Designing a nanobody against secondary thiamine-phosphate synthase

The surface this nanobody comes to cover combines strands, short helical stretches and loops, with charged and polar side chains scattered among hydrophobic ones. It belongs to secondary thiamine-phosphate synthase from Gammaproteobacteria. All structures and binding effects described here are computed, not measured.

Target: MHSASTVLSLQTRGGQLVEFTTELERWVAQQPITEGLCSVWLRHTSAGLIVCENADPDVQRDLRRYLWDLVPDGDTRFVHTAEGPDDMPAHVRSVLTGCQLSIPIIAGQLQLGTWQGVFVWEFRAQSHRRTLAVSLLGV

Starting nanobody: QVQLQESGGGLVQAGGSLRLSCKASGITISDYTMTWYRQAPGKERELVALIKPDGKTRTVDSVKGRFTISRDNVQNTVYLEMNNLKPEDTAVYYCNAFDSRYGVEYWGQGTQVTVSS

In silico complex, binder last:
């Protein structure tokens, strides 16, 4: 049984999906694990961690529009307003999308399909630095 | 300054072939998902084919087997080879560059393809 861990840091812009698939695959390929699990943890409460299509930009455009319509900035139902109109909506979006991925490793490869990418989704209006903890466990 | 310049459009008979080119400057195309879109009069723009930075491609079902996307990284140019053209392929064809890491997108001006019956 082997384990390996790292921390990834990504610079984000407001509202953007930032793909880190290649970086993750490259790091996994350097590890002596052929069968196992890759765990990814987003260490933030105002961003999301998703698997999404990484090819057609219209998919990402539609997702952005849909989620901001569902959870708009400045919604008057929120009482937490001290950090601006986009803070509480970002927390809701984070709860809805989640902060973890579990990706199987088979034959030394992450089991992402051809069109699947892994993304950090920035839910705040301004740029941030977002950190991910990554752990592998397997044989 | 980023520019995407499409060329190779024109009038062609049904069953014919064309090769579209998209010459890029100001970016390196192998860092981008390069996509061909088309828009027929009175219709919404639709994806036709794309090539990802890693070289993997996607072609929509309506043109699968007839259209092929490729690129030449030395010439910084993306191609759409269109075979067995049909009147329903008539549209303005647009080149698009998209960097999914940063959400940056660029568009060309388009090139007209007209397929006569």
């Amino acid at each position: 049984m082997h384990s390996a861990s790292t921390v990834l840091s990504l610079q984000t812009r407001g509202g953007q999906l930032v793909e880190f698939t290649t970086e993750l695959e490259r790091w996994v390929a350097q590890q002596p694990i052929t069968e196992g699990l890759c765990s990814v943890w987003l260490r933030h409460t105002s961003a999301g961690l998703i698997v999404c299509e990484n090819a057609d930009p219209d998919v990402q455009r539609d997702l952005r529009r849909y989620l901001w319509d569902l959870v708009p900035d400045g919604d008057t139902r929120f009482v937490h307003t001290a950090e601006g109109p986009d803070d509480m909506p970002a927390h809701v979006r984070s709860v809805l999308t989640g902060c973890q991925l579990s990706i199987p490793i088979i034959a030394g490869q992450l089991q992402l399909g051809t069109w699947q990418g892994v993304f950090v989704w920035e839910f705040r209006a301004q740029s941030h630095r977002r950190t991910l903890a990554v752990s592998l466990l397997g044989v | 300054q980023v520019q995407l310049q499409e060329s190779g459009g024109g009038l062609v008979q049904a069953g014919g072939s064309l090769r579209l080119s998209c010459k890029a400057s100001g970016i390196t195309i192998s860092d981008y998902t390069m996509t061909w879109y088309r828009q027929a009069p009175g219709k919404e723009r639709e994806l036709v084919a794309l090539i990802k930075p890693d070289g993997k491609t996607r072609t929509v079902d309506s043109v699968k087997g007839r259209f092929t996307i490729s690129r030449d990284n030395v010439q910084n140019t993306v191609y759409l080879e269109m075979n067995n053209l049909k009147p329903e392929d008539t549209a303005v064809y647009y080149c698009n560059a998209f960097d999914s890491r940063y959400g940056v997108e660029y568009w060309g001006q388009g090139t007209q393809v007209t397929v006569s019956s």

Numbering runs sequentially along each chain, without an antibody scheme. Each round mutates the baseline, the best nanobody so far, and is judged against it.

Problem: In the model, do R58T in CDR2 and Y102D in CDR3 tighten or loosen the complex?

Solution: They loosen it, so the starting design remains the baseline. Neither design settles into a reliable position on the target, so contacts cannot explain the difference.

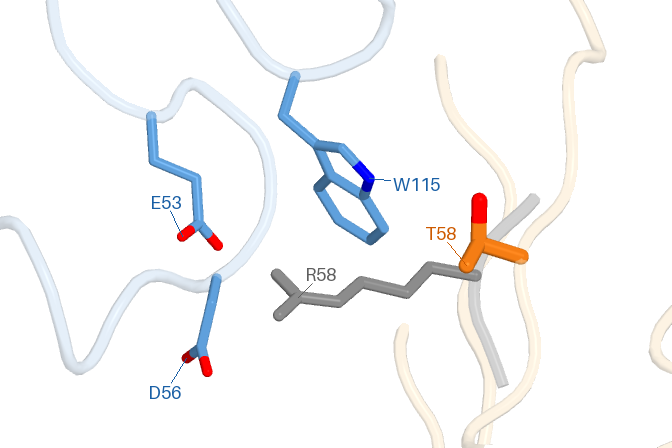
R58T near target Glu53, Asp56 and Trp115, with the old side chain gray, the new one orange and target residues blue. In every panel, a dashed line is a polar contact in that particular model; the discussion ignores those that don't recur across predictions.

Problem: Should T33N in CDR1 and S100T in CDR3 go forward?

Solution: Yes; predicted binding improves, and both enter the baseline. A credible complex now appears. Asn33 hydrogen-bonds to the backbone of target Asn54 and rests against Ala55. Thr100 lies against target Glu19 and Phe119, hydrogen-bonding to Glu19 through both backbone and side chain. These polar anchors may fix the orientation, though their separate contributions are unknown.

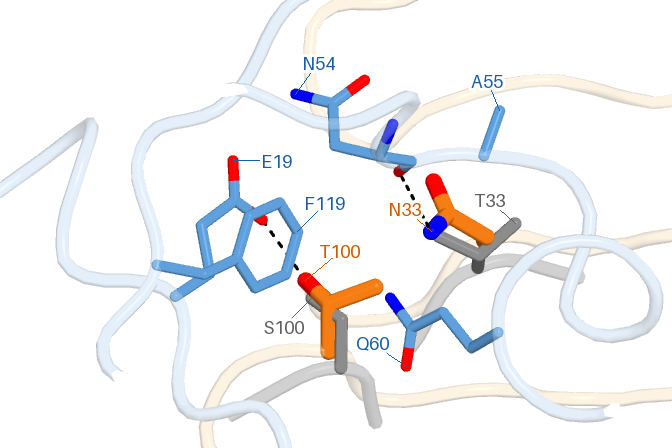
S100T and T33N with target Glu19, Asn54, Ala55 and Phe119.

Problem: Does F98R in CDR3 strengthen the nanobody's modelled hold?

Solution: No, it gets much weaker, and the mutation is dropped. Phe98 sits against target Pro57 and Gln60, whereas the arginine variant finds no dependable placement. A charged group probably suits the nonpolar proline ring poorly.

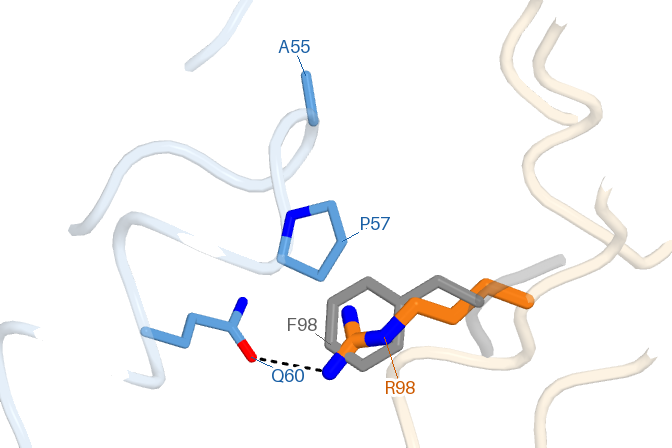
F98R with target Ala55, Pro57 and Gln60.

Problem: Up, down or flat: how does N33W, together with F98T and E105A in CDR3, affect predicted binding?

Solution: Sharply down, with no well-defined complex, so the baseline stays. The trio removes Asn33's hydrogen bond, Phe98's ring and Glu105's salt bridge to target Arg61. Any of these losses could matter.

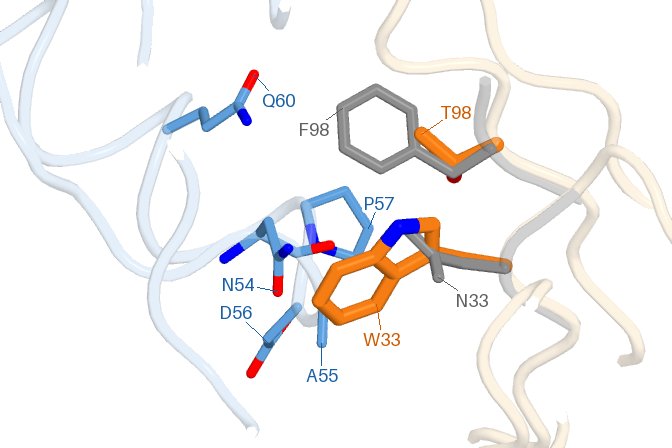
N33W and F98T, laid onto the baseline's pose, with target Asn54, Ala55, Pro57 and Gln60.

Problem: Should N33L on its own be avoided?

Solution: Yes, predicted binding drops steeply and the docking becomes uncertain. Leucine is close to asparagine in size but has no amide to offer the backbone of target Asn54. This suggests that Asn33, which stays, matters for its hydrogen bonding.

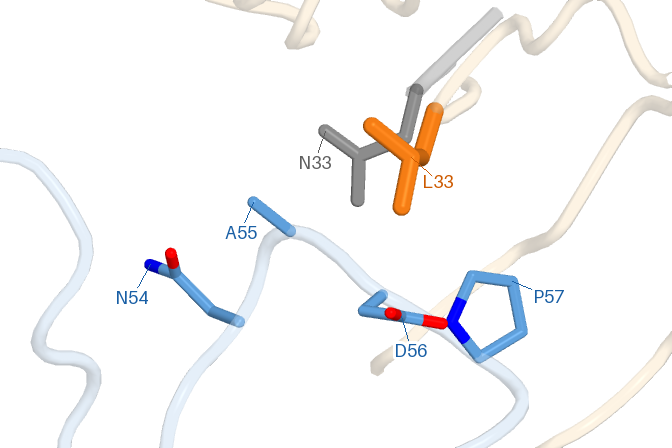
N33L with target Asn54 and Ala55.

Problem: Do R58Y and T100I tighten or loosen the modelled complex?

Solution: They loosen it greatly, leaving no trustworthy arrangement, and are discarded. Arg58 forms a salt bridge with target Glu53 and leans on Trp115; tyrosine lacks the charge. Isoleucine keeps Thr100's branched shape but lacks its hydroxyl for target Glu19. Either loss could be responsible.

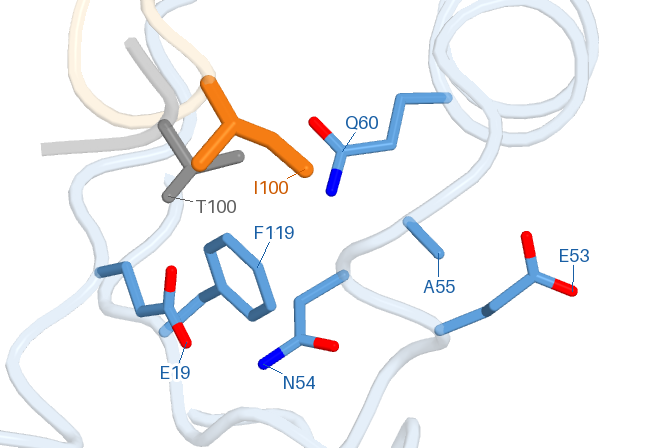
T100I with target Glu19 and Phe119.

Problem: Should N33L paired with Y102W go forward?

Solution: No; the pair seems to undermine binding severely in the model. Tyr102's backbone hydrogen-bonds to target Arg13 and Gln16, but the variant has no clear binding position. Since N33L is very damaging alone, we learn only that tryptophan does not rescue it.

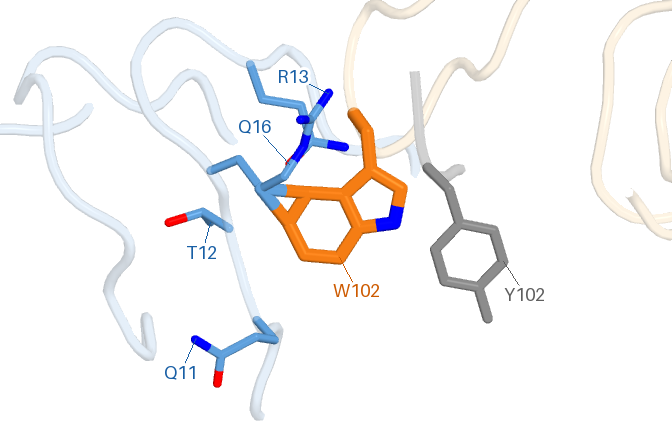
Y102W with target Arg13 and Gln16.

Problem: Do K56N in CDR2 and V104L in CDR3 strengthen the hold?

Solution: Yes, predicted binding strengthens, and both join the baseline. Asn56 rests on target Thr114 just as lysine did. Val104 only grazed target Arg13, and Leu104 has no lasting contact here. The contacts do not explain the gain.

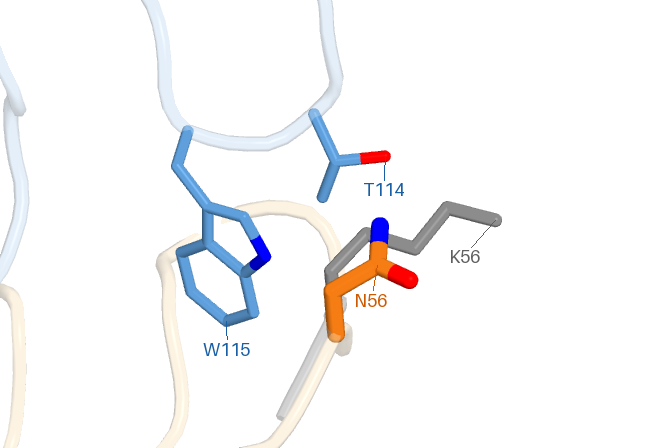
K56N with target Thr114 and Trp115.

Problem: Up, down or flat: what does Y102E do to computed binding?

Solution: Flat, so Tyr102 stays. Glutamate keeps the backbone hydrogen bonds to target Arg13 and Gln16, and the nanobody's Arg101 adds one to Gln16. Position 102 seems to work mainly through its backbone, which would explain why the ring is dispensable.

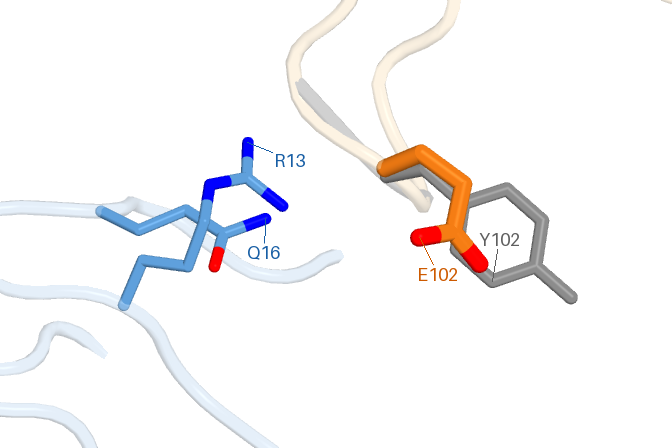
Y102E with target Arg13 and Gln16.

Problem: Should T57N in CDR2 and R101L in CDR3 be avoided?

Solution: Not necessarily; the pair is predicted to be neutral, and the baseline stands. Either residue at 57 just brushes target Trp115. Arg101 skims target Gln16, Val18, Glu19 and Glu23, while Leu101 makes a backbone hydrogen bond to Gln16. The nanobody's framework Tyr37 switches its hydrogen bond from target Asp56 to Asp58. Apparently little is gained or lost overall.

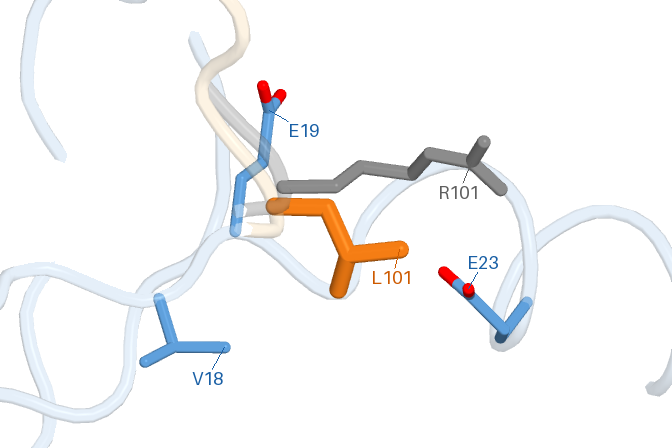
R101L with target Val18, Glu19 and Glu23.

Problem: In the model, do N33F and the CDR2 mutation K52N tighten or loosen the complex?

Solution: They loosen it drastically, blurring where the nanobody sits, and neither is kept. Lys52 hydrogen-bonds to target Asn54 and the backbone of Thr114 while lying against Ala55 and Trp115. Asparagine is probably too short for all that, but the loss of Asn33's amide could also account for the result.

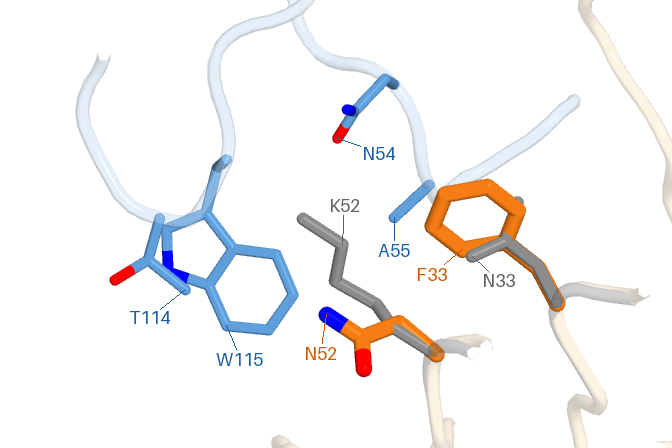
K52N and N33F, laid onto the baseline's pose, with target Asn54, Ala55, Thr114 and Trp115.

Problem: Should N33M and R58V go forward?

Solution: No; predicted binding falls a long way, and no convincing complex forms. Two nonpolar side chains replace the polar partners of target Asn54 and Glu53, and valine has little reach toward Trp115. The damage cannot be divided between them.

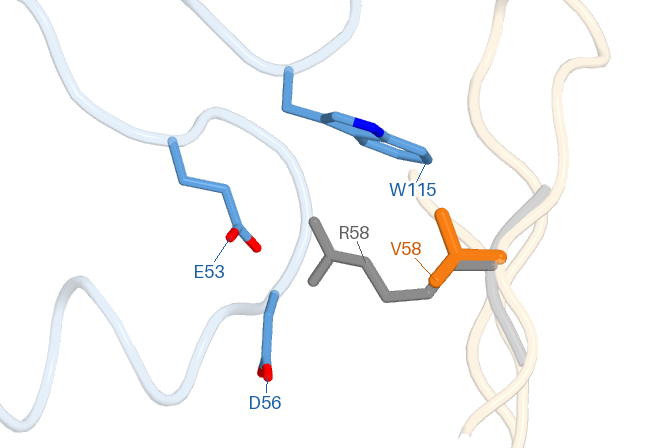
R58V, laid onto the baseline's pose, with target Glu53, Asp56 and Trp115.

Problem: Does P53K in CDR2 strengthen the hold?

Solution: Yes, modelled binding strengthens, and Lys53 enters the baseline. Neither proline nor lysine touches the target consistently here. The nanobody's Arg101 settles against target Val18, while its Asn33 eases off Ala55. The benefit may be indirect, perhaps because removing proline frees the loop's backbone.

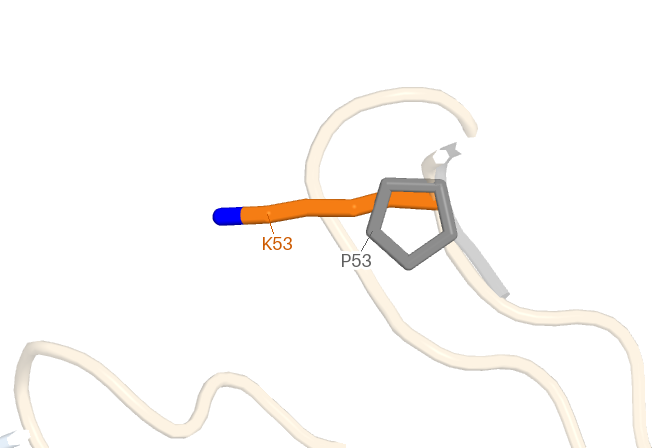
P53K, with no target residue close enough to be drawn.

Problem: Up, down or flat: how does Y32L in CDR1, with F98M and Y102E, affect predicted binding?

Solution: Up, and all three are kept. Position 32 has no regular target contact before or after. Met98 gives up target Gln60 but retains Pro57, consistent with a preference for nonpolar packing there. Glu102 keeps its backbone bond to target Arg13, loses the one to Gln16 and gains a salt bridge with Arg13.

Elsewhere, the nanobody's Tyr37 gains hydrogen bonds to target Asp58 and Arg61, its Asn56 reaches Trp115, and its Arg101 leaves Val18. Y102E alone was neutral on an earlier baseline, so the salt bridge cannot simply take the credit.

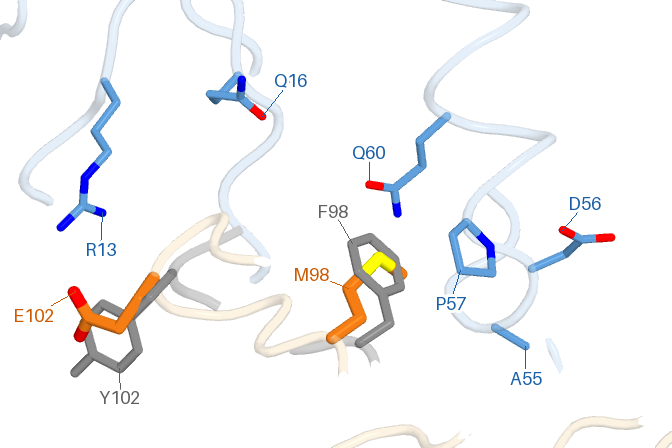
F98M and Y102E with target Arg13, Gln16, Pro57 and Gln60.

Problem: Should T28D in CDR1 and G103A in CDR3 be avoided?

Solution: No, they boost predicted binding and join the baseline. Neither residue at 28 engages the target steadily. Gly103 only grazes target Arg13, Gln16 and Leu17, whereas Ala103 fits against Gln16. Its methyl group may fill a gap or stiffen the loop, though the pair is only tested together.

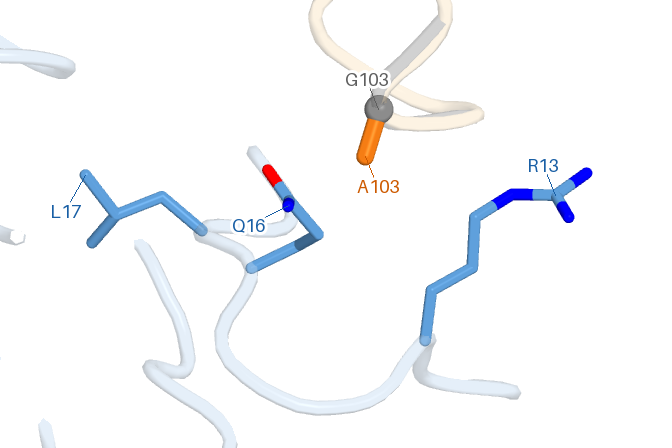
G103A with target Arg13, Gln16 and Leu17.

Problem: Does T57S tighten or loosen the modelled complex?

Solution: Neither; it is essentially unchanged, and Thr57 stays. Both side chains make only glancing contact with target Trp115, so the lost methyl group probably contributes little.

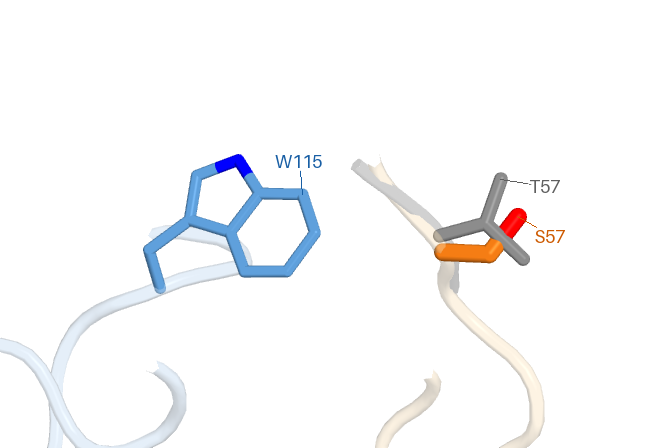
T57S with target Trp115.

The best design carries T28D, Y32L, T33N, P53K, K56N, F98M, S100T, Y102E, G103A and V104L. It has a confidently modelled interface and is predicted to bind far better than the start.

Final nanobody: QVQLQESGGGLVQAGGSLRLSCKASGIDISDLNMTWYRQAPGKERELVALIKKDGNTRTVDSVKGRFTISRDNVQNTVYLEMNNLKPEDTAVYYCNAMDTREALEYWGQGTQVTVSS

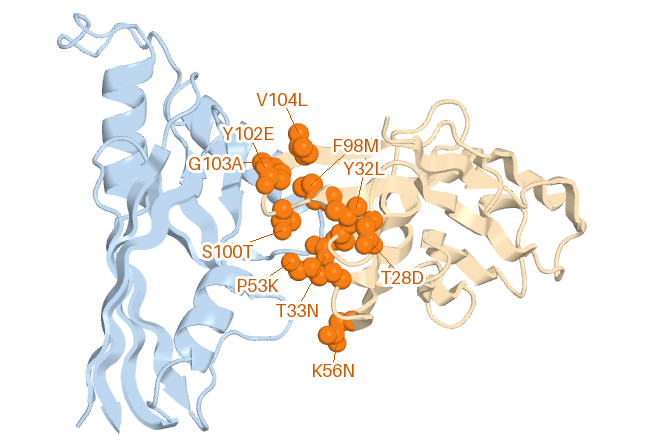
The final complex, with the target pale blue, the nanobody pale orange and side chains that differ from the start as orange spheres.

The predictions favor a binder that meets this surface with well-placed polar groups. Best supported are asparagine at 33, for the backbone of target Asn54, and a sizeable nonpolar residue at 98, phenylalanine or methionine, for target Pro57. Thr100 supplies a hydroxyl and backbone pairing for target Glu19. Lys52 and Arg58 offer long, positive side chains that lie on target Trp115 and reach Asn54 and Glu53 respectively, while Glu105 pairs with target Arg61. These last four are changed only in combinations, so their individual importance is less certain.

Around this core in the final model, the nanobody's Tyr37 hydrogen-bonds to target Asp58 and Arg61, its Lys53 to Thr22, and its Arg101 forms a salt bridge with Glu23. Positions 102 to 104 lie along target Arg13 and Gln16, with Glu102 holding on through its backbone. Position 57 tolerates small polar residues.

The predictions argue against hydrophobic replacements at 33, arginine at 98, and combinations that strip the charge from 52, 58 or 105 or the hydroxyl from 100.